Antibody Fv substitutions against a Gordonia cold shock domain-containing protein

The starting design was an antibody Fv that sat against a cold shock domain-containing protein from Gordonia, mainly through its heavy chain (HC), with a smaller contact from the light chain (LC). All structures and substitution effects here were predicted by computation, not measured. Numbering is sequential along each chain.

Target: MPSTVGTVRVWHSEDGWGVLDSEATPGGAWAHFSEVVGDGFRSLTPGQEVEFEYEERAVDEYPYRANNIRGR

Starting design: VH: QITLKESGPTLVKPTQTLTLTCTVSGFSVEFYDINWIRQPPGKALEWLGVIEFDGDKYYNAAFMSRLTITKDNSKNQVVLTMNNMDPVDTATYYCARSLMGGRTYALRYWGQGTLVTVSS VL: DIQMTQSPSSLSASVGDRVTITCKASQDISEFVAWYQQKPGKAPKLLIYDASTLKTGVPDRFSGSGYGTDFTFTISSLQPEDIATYFCQQGLEYPLTFGQGTKLEIK

Modelled complex:
């Protein structure tokens, strides 16, 4: 699964999802909290730099789905 | 935009099996935990069980011998089956989506509930 | 199972009053408590989670505090629309368990 570096566009902490932006994922990559690497409270912050794997699998209006998301 | 709705029979006779379906929209059950809770008239809420996003299931021990929760990701539905119903099981039954990403197991979105009466 | 003992069972207060409801867990649950509002004939509505975190969109007159076994829910200035039953819930572990509720009335 290909990997890229991007930024968090938005994070909906109470619903456990957000959208990541990168050059490799035009239109955005949908991110589920369970894909965020780490223990405890798995969430991201808008503007945060992240490394993630991606696949072209649309969720709502977002053409990509993010996997194995790591904060940098 | 996020909704949960309970459907099934509203009247059940003693010893019969109750089957309730929770139909959701605005999200996929593939990614969220769905709980079943009931509230007897005028009484406290009782948690029945959960099916987690990954398919793991946990049941309240008080009901475990007669309770089954299943889901169908393609239909966006979660099904509660409860055997051997008794008049004391008369309650409003809710399905609810867990708060995700937090540390507290809390119930973020609730269906409107359906009253199930168990009577001869 | 973790038992949640809530007090008082009913409460009558005037508009503008500060209202306090308490909840005690039968064992240490850290901050893992949620508070709900339930109006007659309706499903419960989540107000507070993690003891003190206000759910998005909930008015700031609602607050919560506590850690361990003793938890407090407060309405800083009671409004007419706050008439409801309020209850706590431990969310540390399954089975999820609820307090018996506090019926709040406006006098």
């Amino acid at each position: 699964m290909p990997s890229t570096v991007g930024t968090v566009r938005v994070w909906h902490s109470e619903d456990g999802w957000g959208v990541l932006d990168s050059e490799a994922t035009p239109g955005g990559a949908w991110a589920h909290f369970s894909e965020v690497v780490g223990d405890g409270f798995r969430s991201l912050t808008p503007g945060q730099e992240v490394e993630f794997e991606y696949e072209e699998r649309a969720v709502d209006e977002y053409p990509y789905r993010a996997n194995n998301i790591r904060g940098r | 935009q996020i909704t949960l709705k309970e459907s099934g029979p509203t009247l059940v006779k003693p010893t019969q099996t109750l089957t309730l379906t929770c139909t959701v929209s605005g999200f996929s059950v593939e990614f969220y935990d769905i709980n079943w809770i009931r509230q007897p008239p005028g009484k406290a809420l009782e948690w029945l069980g959960v099916i987690e996003f990954d398919g793991d299931k946990y049941y309240n021990a008080a009901f475990m011998s007669r309770l089954t929760i299943t889901k169908d990701n393609s239909k966006n539905q979660v099904v509660l089956t409860m055997n051997n119903m008794d008049p004391v099981d008369t309650a409003t039954y809710y399905c609810a989506r867990s708060l995700m990403g937090g540390r507290t197991y809390a119930l973020r979105y609730w269906g409107q509930g359906t009253l199930v009466t168990v009577s001869s | 199972d973790i038992q949640m003992t809530q007090s008082p069972s009913s409460l009558s207060a005037s508009v503008g009053d500060r209202v306090t409801i308490t909840c005690k867990a039968s064992q240490d649950i850290s901050e893992f408590v949620a508070w709900y509002q339930q109006k007659p004939g309706k499903a419960p509505k989540l107000l507070i989670y993690d003891a003190s975190t206000l759910k998005t969109g909930v008015p700031d007159r609602f607050s919560g505090s506590g850690y361990g076994t003793d938890f407090t829910f407060t309405i800083s200035s009671l409004q007419p629309e706050d008439i409801a039953t309020y209850f706590c819930q431990q969310g540390l572990e399954y089975p999820l368990t609820f307090g018996q509720g506090t019926k709040l009335e406006i006098k």

Much of the binder gathered around an acidic target loop. Target Glu14 met HC Leu99, Met100 and Arg108 and LC Tyr49 and Thr56, while target Asp15 met HC Tyr32, Arg97, Met100 and Tyr109. HC Phe31 and Phe53 lay on the surface around target His32. Elsewhere, HC Arg103 rested on target Phe41, and HC Glu30 formed a salt bridge with target Arg57.

1. The first candidate was HC G102L, in CDR-H3, where the glycine had grazed target Phe41. The predicted hold on the target was far tighter, and this became the running best. Leu102 only brushed target Ser13, Glu14 and Phe41. HC Tyr32 traded its hydrogen bond to target Asp15 for packing, and HC Tyr109 lost its bond to that residue. These contacts did not explain so large a gain, though replacing glycine may have steadied the loop.

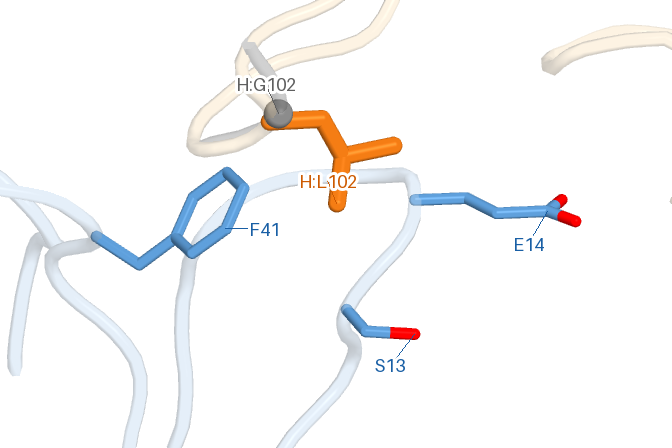
HC G102L, with the old side chain in gray, the new one in orange, and target Ser13, Glu14 and Phe41 in blue. In every panel, a dashed line is a polar contact in that particular model; the text goes by what most predictions agree on, which may be fewer bonds.

2. This candidate combined HC S28Y/Y32H/R103P with LC S52D. HC Tyr32 had lain against target Asp15 and HC Arg103 against target Phe41, while neither serine had a stable contact. The set improved predicted binding and was carried forward. In CDR-H1, Tyr28 reached target Val59 and Asp60, hydrogen-bonding to the latter, and HC His32 lightly touched target Asp15 and Trp17. HC Pro103 kept the Phe41 contact, and LC Asp52 made no lasting one. This candidate alone could not apportion the credit.

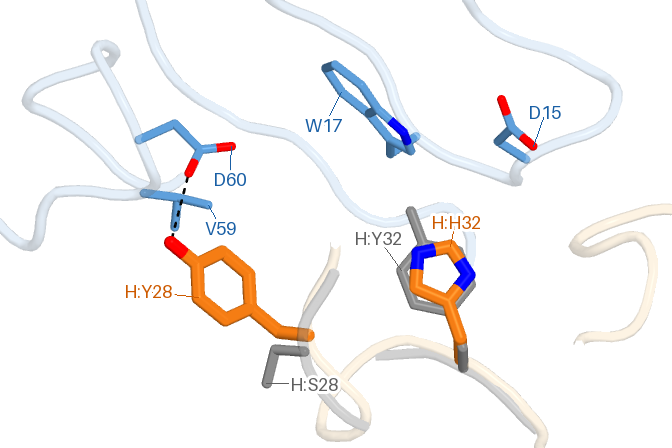
HC S28Y/Y32H with target Asp15, Trp17, Val59 and Asp60.

3. LC K55A shortened a CDR-L2 lysine that had only skimmed target Glu14. All told, the variant was predicted to bind more strongly, and it became the running best. Ala55 touched Glu14 just as lightly, so the contacts offered no explanation.

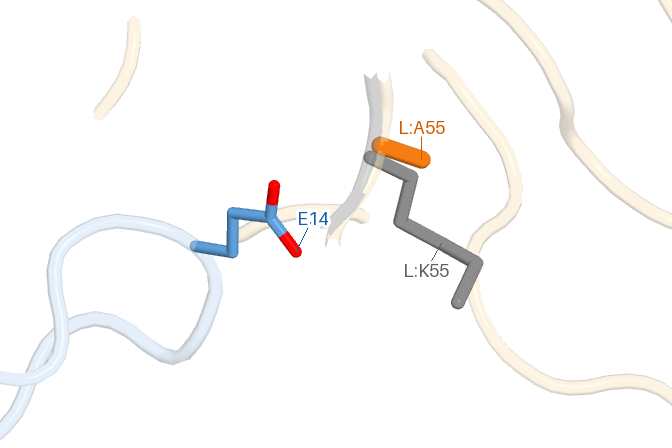
LC K55A with target Glu14.

4. HC F53M replaced the CDR-H2 ring that lay across target His32, Phe33 and Ser34. In the modelled complex this sharply reduced affinity, and the running best stood. The binder could not be placed reliably. A flexible methionine probably could not stand in for the flat, rigid ring.

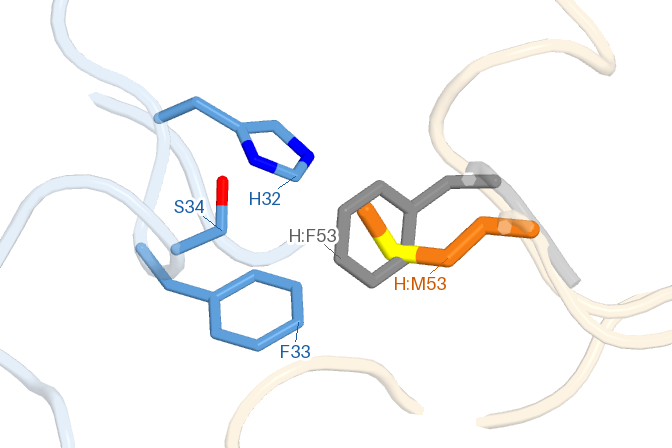
HC F53M with target His32, Phe33 and Ser34.

5. HC F31N altered a CDR-H1 residue that nestled against target Trp30, His32 and Arg65, its backbone hydrogen-bonded to that histidine. Computed binding was far weaker. Asn31 kept the Trp30 and His32 contacts and hydrogen-bonded to Arg65 instead of packing against it, while HC Tyr28 lost its packing with target Asp60. The new bond apparently could not replace a broad ring among aromatic and arginine side chains.

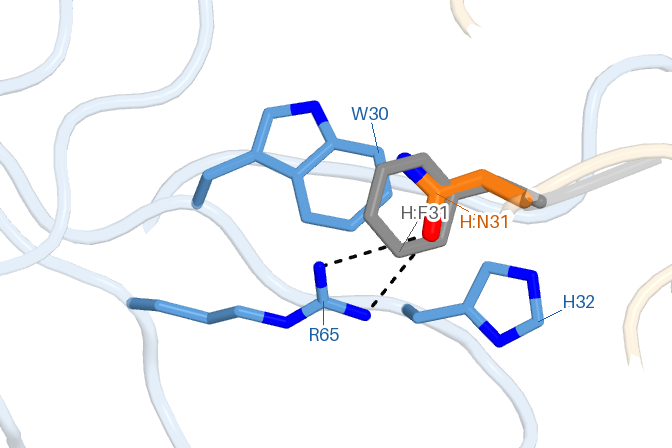
HC F31N with target Trp30, His32 and Arg65.

6. HC P103K exchanged the CDR-H3 proline resting on target Phe41. The prediction flagged a loss of affinity. Lys103 left Phe41 and only grazed target Gly40, suggesting that it presented a poorer surface to the aromatic ring.

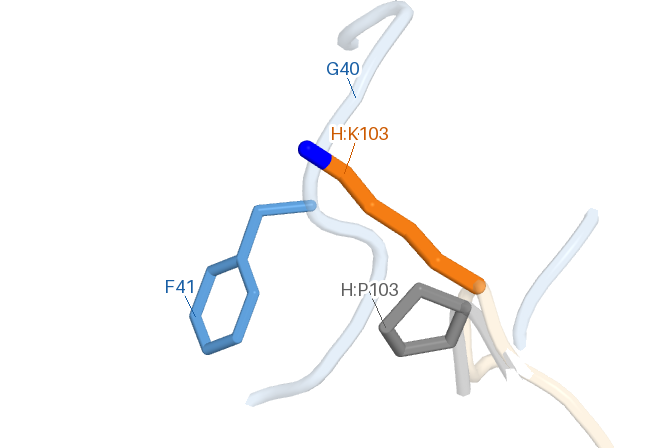
HC P103K with target Gly40 and Phe41.

7. The substitution LC Y49N changed a framework tyrosine that both leaned on target Glu14 and hydrogen-bonded to it. The expected hold on the target was far looser. Asn49 made no lasting contact, and LC Thr56 also lost its hydrogen bonds to Glu14. Asparagine was probably too short to reach the glutamate and keep it positioned for its other partners.

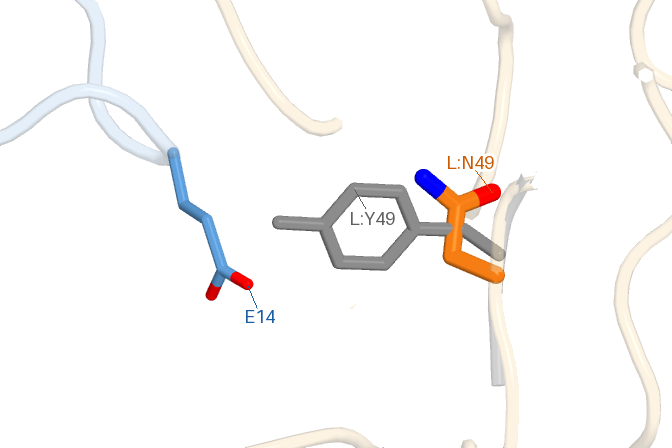
LC Y49N with target Glu14.

8. HC F31D/F53L/M100S came with LC T56H. The phenylalanines had covered the patch around target His32, and LC Thr56 had hydrogen-bonded to target Glu14. HC Met100 had paired its backbone with target Glu14 and Gly16 and lain against Asp15 and Phe33. Together the substitutions greatly worsened predicted binding. No dependable arrangement emerged. Lost hydrophobic surface was a plausible cause, but no single substitution could be blamed.

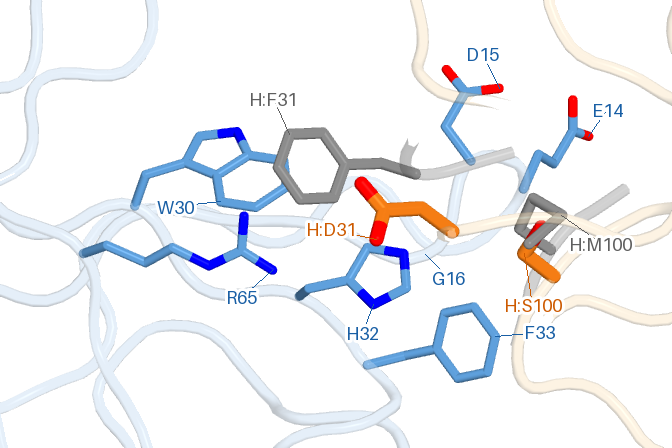
HC F31D/M100S with target Glu14, Asp15, Gly16, Trp30, His32, Phe33 and Arg65.

9. HC L99S replaced a CDR-H3 leucine pressed against target Glu14. Overall, the variant was predicted to bind far more weakly. Its position on the target was uncertain. Leucine's bulk may have both buttressed the glutamate and supported the shape of CDR-H3.

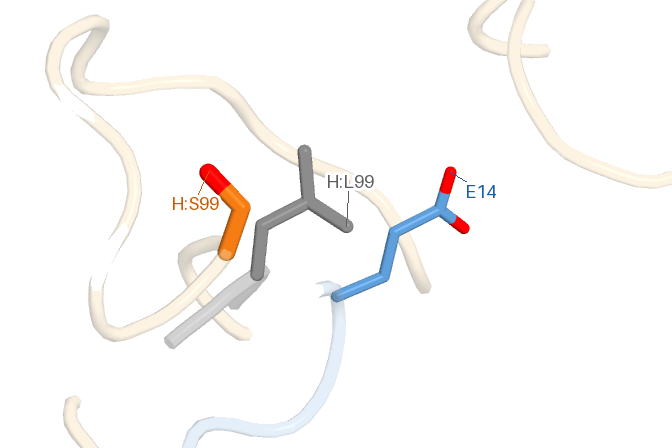
HC L99S with target Glu14.

10. HC F53T put a small, branched residue where the ring met target His32, Phe33 and Ser34. For the modelled complex, this was a strongly affinity-reducing change. No reliable binding geometry was found. As with methionine, the likely deficit was an aromatic face against the histidine and the adjoining helix.

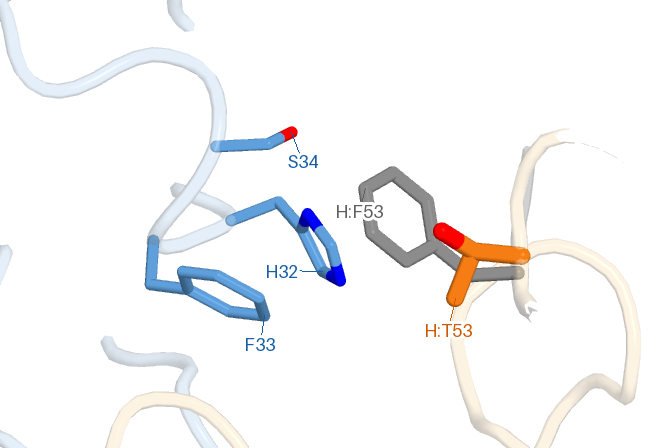
HC F53T with target His32, Phe33 and Ser34.

11. HC R97N/L99N/G101Q was paired with LC Y49S. HC Arg97 had formed a salt bridge with target Asp15, HC Leu99 and LC Tyr49 had contacted target Glu14, and HC Gly101 had brushed target Phe33 and Arg42. The computation gave far weaker binding. The complex was too uncertain to read. Removing several partners of the acidic loop probably mattered, though their effects could not be separated.

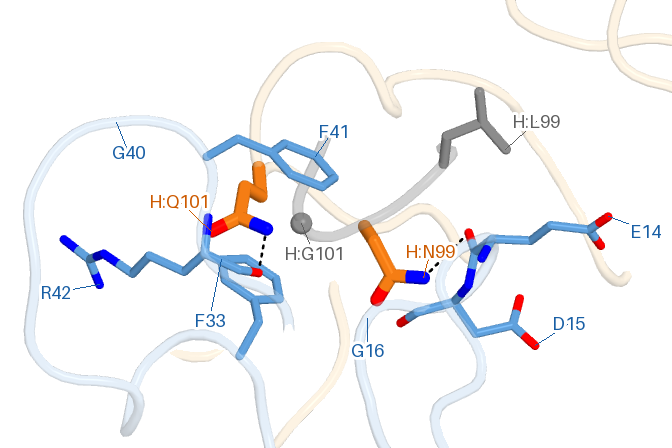
HC L99N/G101Q with target Glu14, Asp15, Gly16, Phe33, Gly40, Phe41 and Arg42.

12. HC G101L added a side chain where CDR-H3 passed lightly by target Phe33 and Arg42. It was flagged for a large predicted loss of affinity. Leu101 settled against target Ser13, Glu14 and Phe41, while HC Pro103 lost its seat on Phe41. The added bulk seemed to disturb a loop fit that glycine allowed.

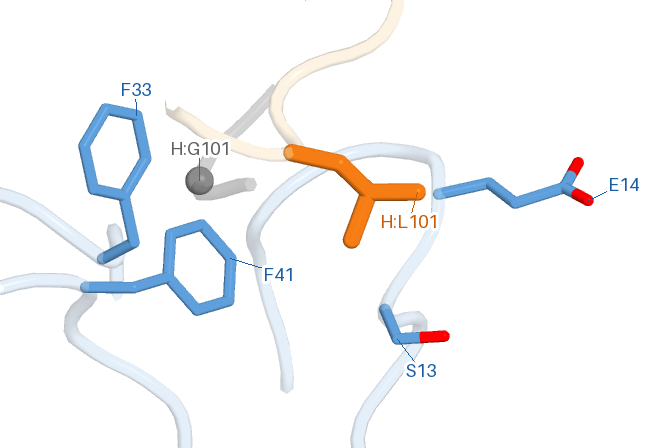
HC G101L with target Ser13, Glu14, Phe33 and Phe41.

13. HC P103V replaced the proline lying against target Phe41. The modelled hold was looser. Val103 scarcely reached Phe41, and HC His32 lost its packing against target Asp15. Hydrophobicity alone seemed insufficient, and proline's ring may have set the backbone for this contact.

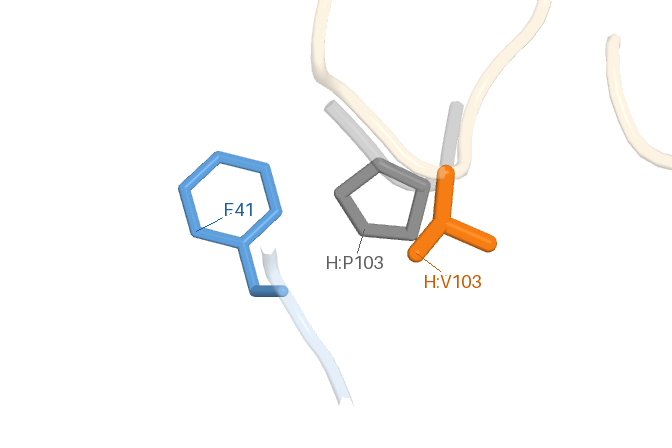
HC P103V with target Phe41.

14. HC M100Q changed the CDR-H3 methionine that sat on target Asp15 and Phe33, with backbone hydrogen bonds to Glu14 and Gly16. It left predicted binding about the same and was not carried forward. Gln100 preserved those bonds and the Phe33 packing, and hydrogen-bonded to target His32 and the Asp15 backbone. Backbone pairing and side-chain length apparently mattered more than polarity.

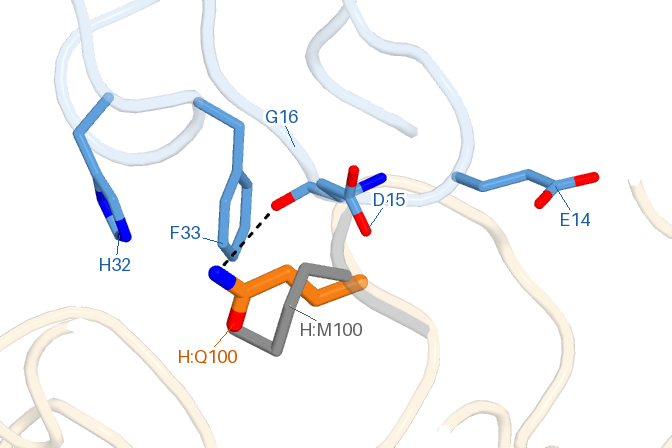
HC M100Q with target Glu14, Asp15, Gly16, His32 and Phe33.

15. HC G101V placed a branched residue at the glycine that skimmed target Phe33 and Arg42. On balance, the variant was expected to bind much more weakly. Val101 pressed on target Glu14, and HC Leu102 gained packing against target Phe33. As with leucine at 101, new contacts brought no benefit, suggesting a need for glycine's small size or backbone freedom.

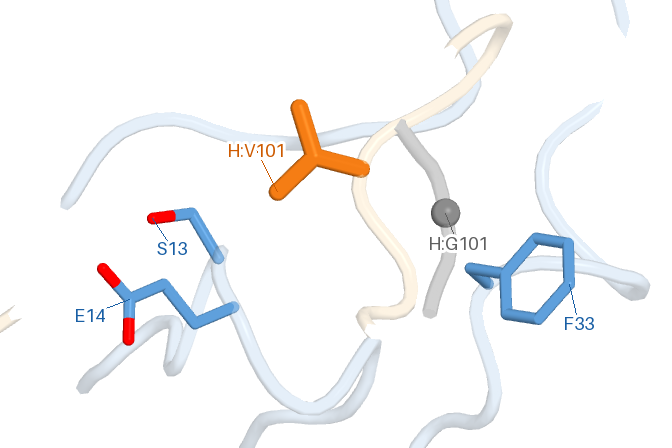
HC G101V with target Ser13, Glu14 and Phe33.

16. HC L102Y enlarged the CDR-H3 leucine, which in the running best just touched target Ser13 and Glu14. In the predicted complex, this reduced affinity. Tyr102 lay more fully against target Ser13 and Phe41, so the contacts did not account for the loss. Leucine may simply have fitted the loop better.

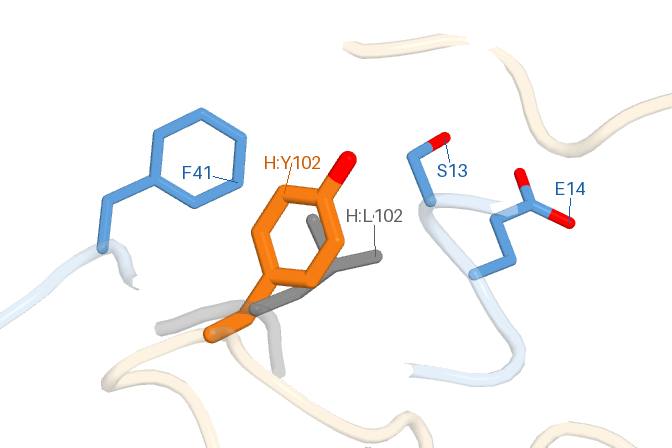
HC L102Y with target Ser13, Glu14 and Phe41.

17. HC Y28S restored the starting serine where tyrosine covered target Val59 and Asp60 and hydrogen-bonded to the aspartate. Binding was computed to be weaker. Ser28 made no stable contact, presumably lacking the reach. This reversal isolated Tyr28 as a contributor among the substitutions of candidate 2.

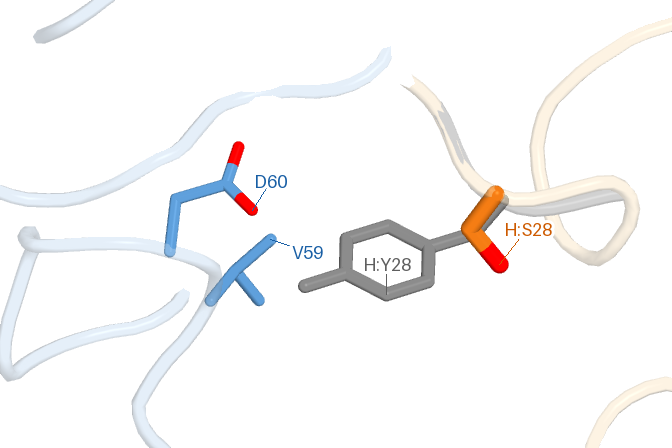
HC Y28S with target Val59 and Asp60.

18. HC F31R put a positive charge where the ring met target Trp30, His32 and Arg65. The prediction flagged a large affinity loss. The binder had no trustworthy placement. Lost aromatic packing was the likely cause, perhaps compounded by repulsion from Arg65.

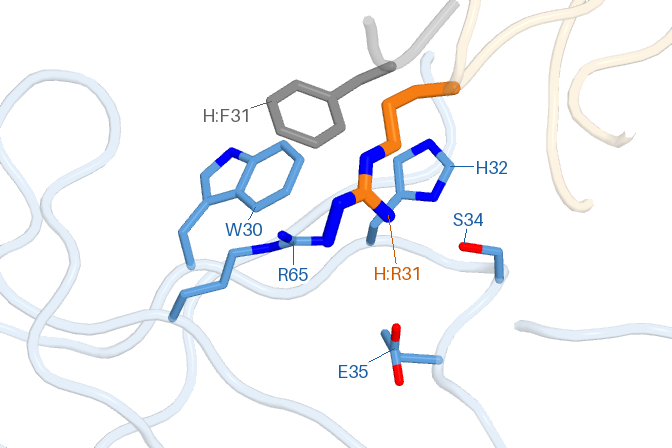
HC F31R with target Trp30, His32, Ser34, Glu35 and Arg65.

The best design overall was candidate 3, carrying HC S28Y/Y32H/G102L/R103P and LC S52D/K55A. It was predicted to bind far better than the start, with a confidently modelled interface.

Final design: VH: QITLKESGPTLVKPTQTLTLTCTVSGFYVEFHDINWIRQPPGKALEWLGVIEFDGDKYYNAAFMSRLTITKDNSKNQVVLTMNNMDPVDTATYYCARSLMGLPTYALRYWGQGTLVTVSS VL: DIQMTQSPSSLSASVGDRVTITCKASQDISEFVAWYQQKPGKAPKLLIYDADTLATGVPDRFSGSGYGTDFTFTISSLQPEDIATYFCQQGLEYPLTFGQGTKLEIK

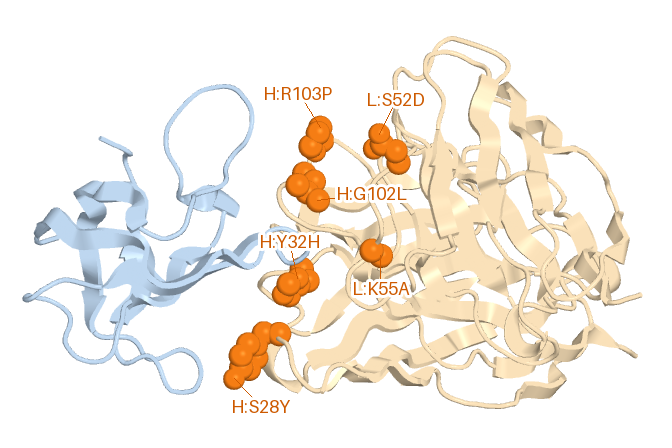
The whole final complex, with the target in pale blue, the binder in pale orange, and side chains that differ from the start as orange spheres.

The predictions favored aromatic residues at three HC positions: Phe31 against target Trp30, His32 and Arg65, Phe53 against target His32, Phe33 and Ser34, and Tyr28 reaching target Val59 and Asp60. At the acidic loop they favored HC Leu99 and LC Tyr49 around target Glu14, with a long side chain, methionine or glutamine, at HC 100. Salt bridges from HC Arg97 and Arg108 and hydrogen bonds from LC Thr56 completed that site, though none of these residues was tested alone. Near target Phe41, the preferred HC residues were Gly101, Leu102 and Pro103, and at LC 55 alanine was preferred to lysine. The changes to avoid were replacing the favored aromatic rings, shrinking HC Leu99, adding a side chain at HC 101, enlarging HC Leu102 to tyrosine, and loosening the contact between HC 103 and target Phe41.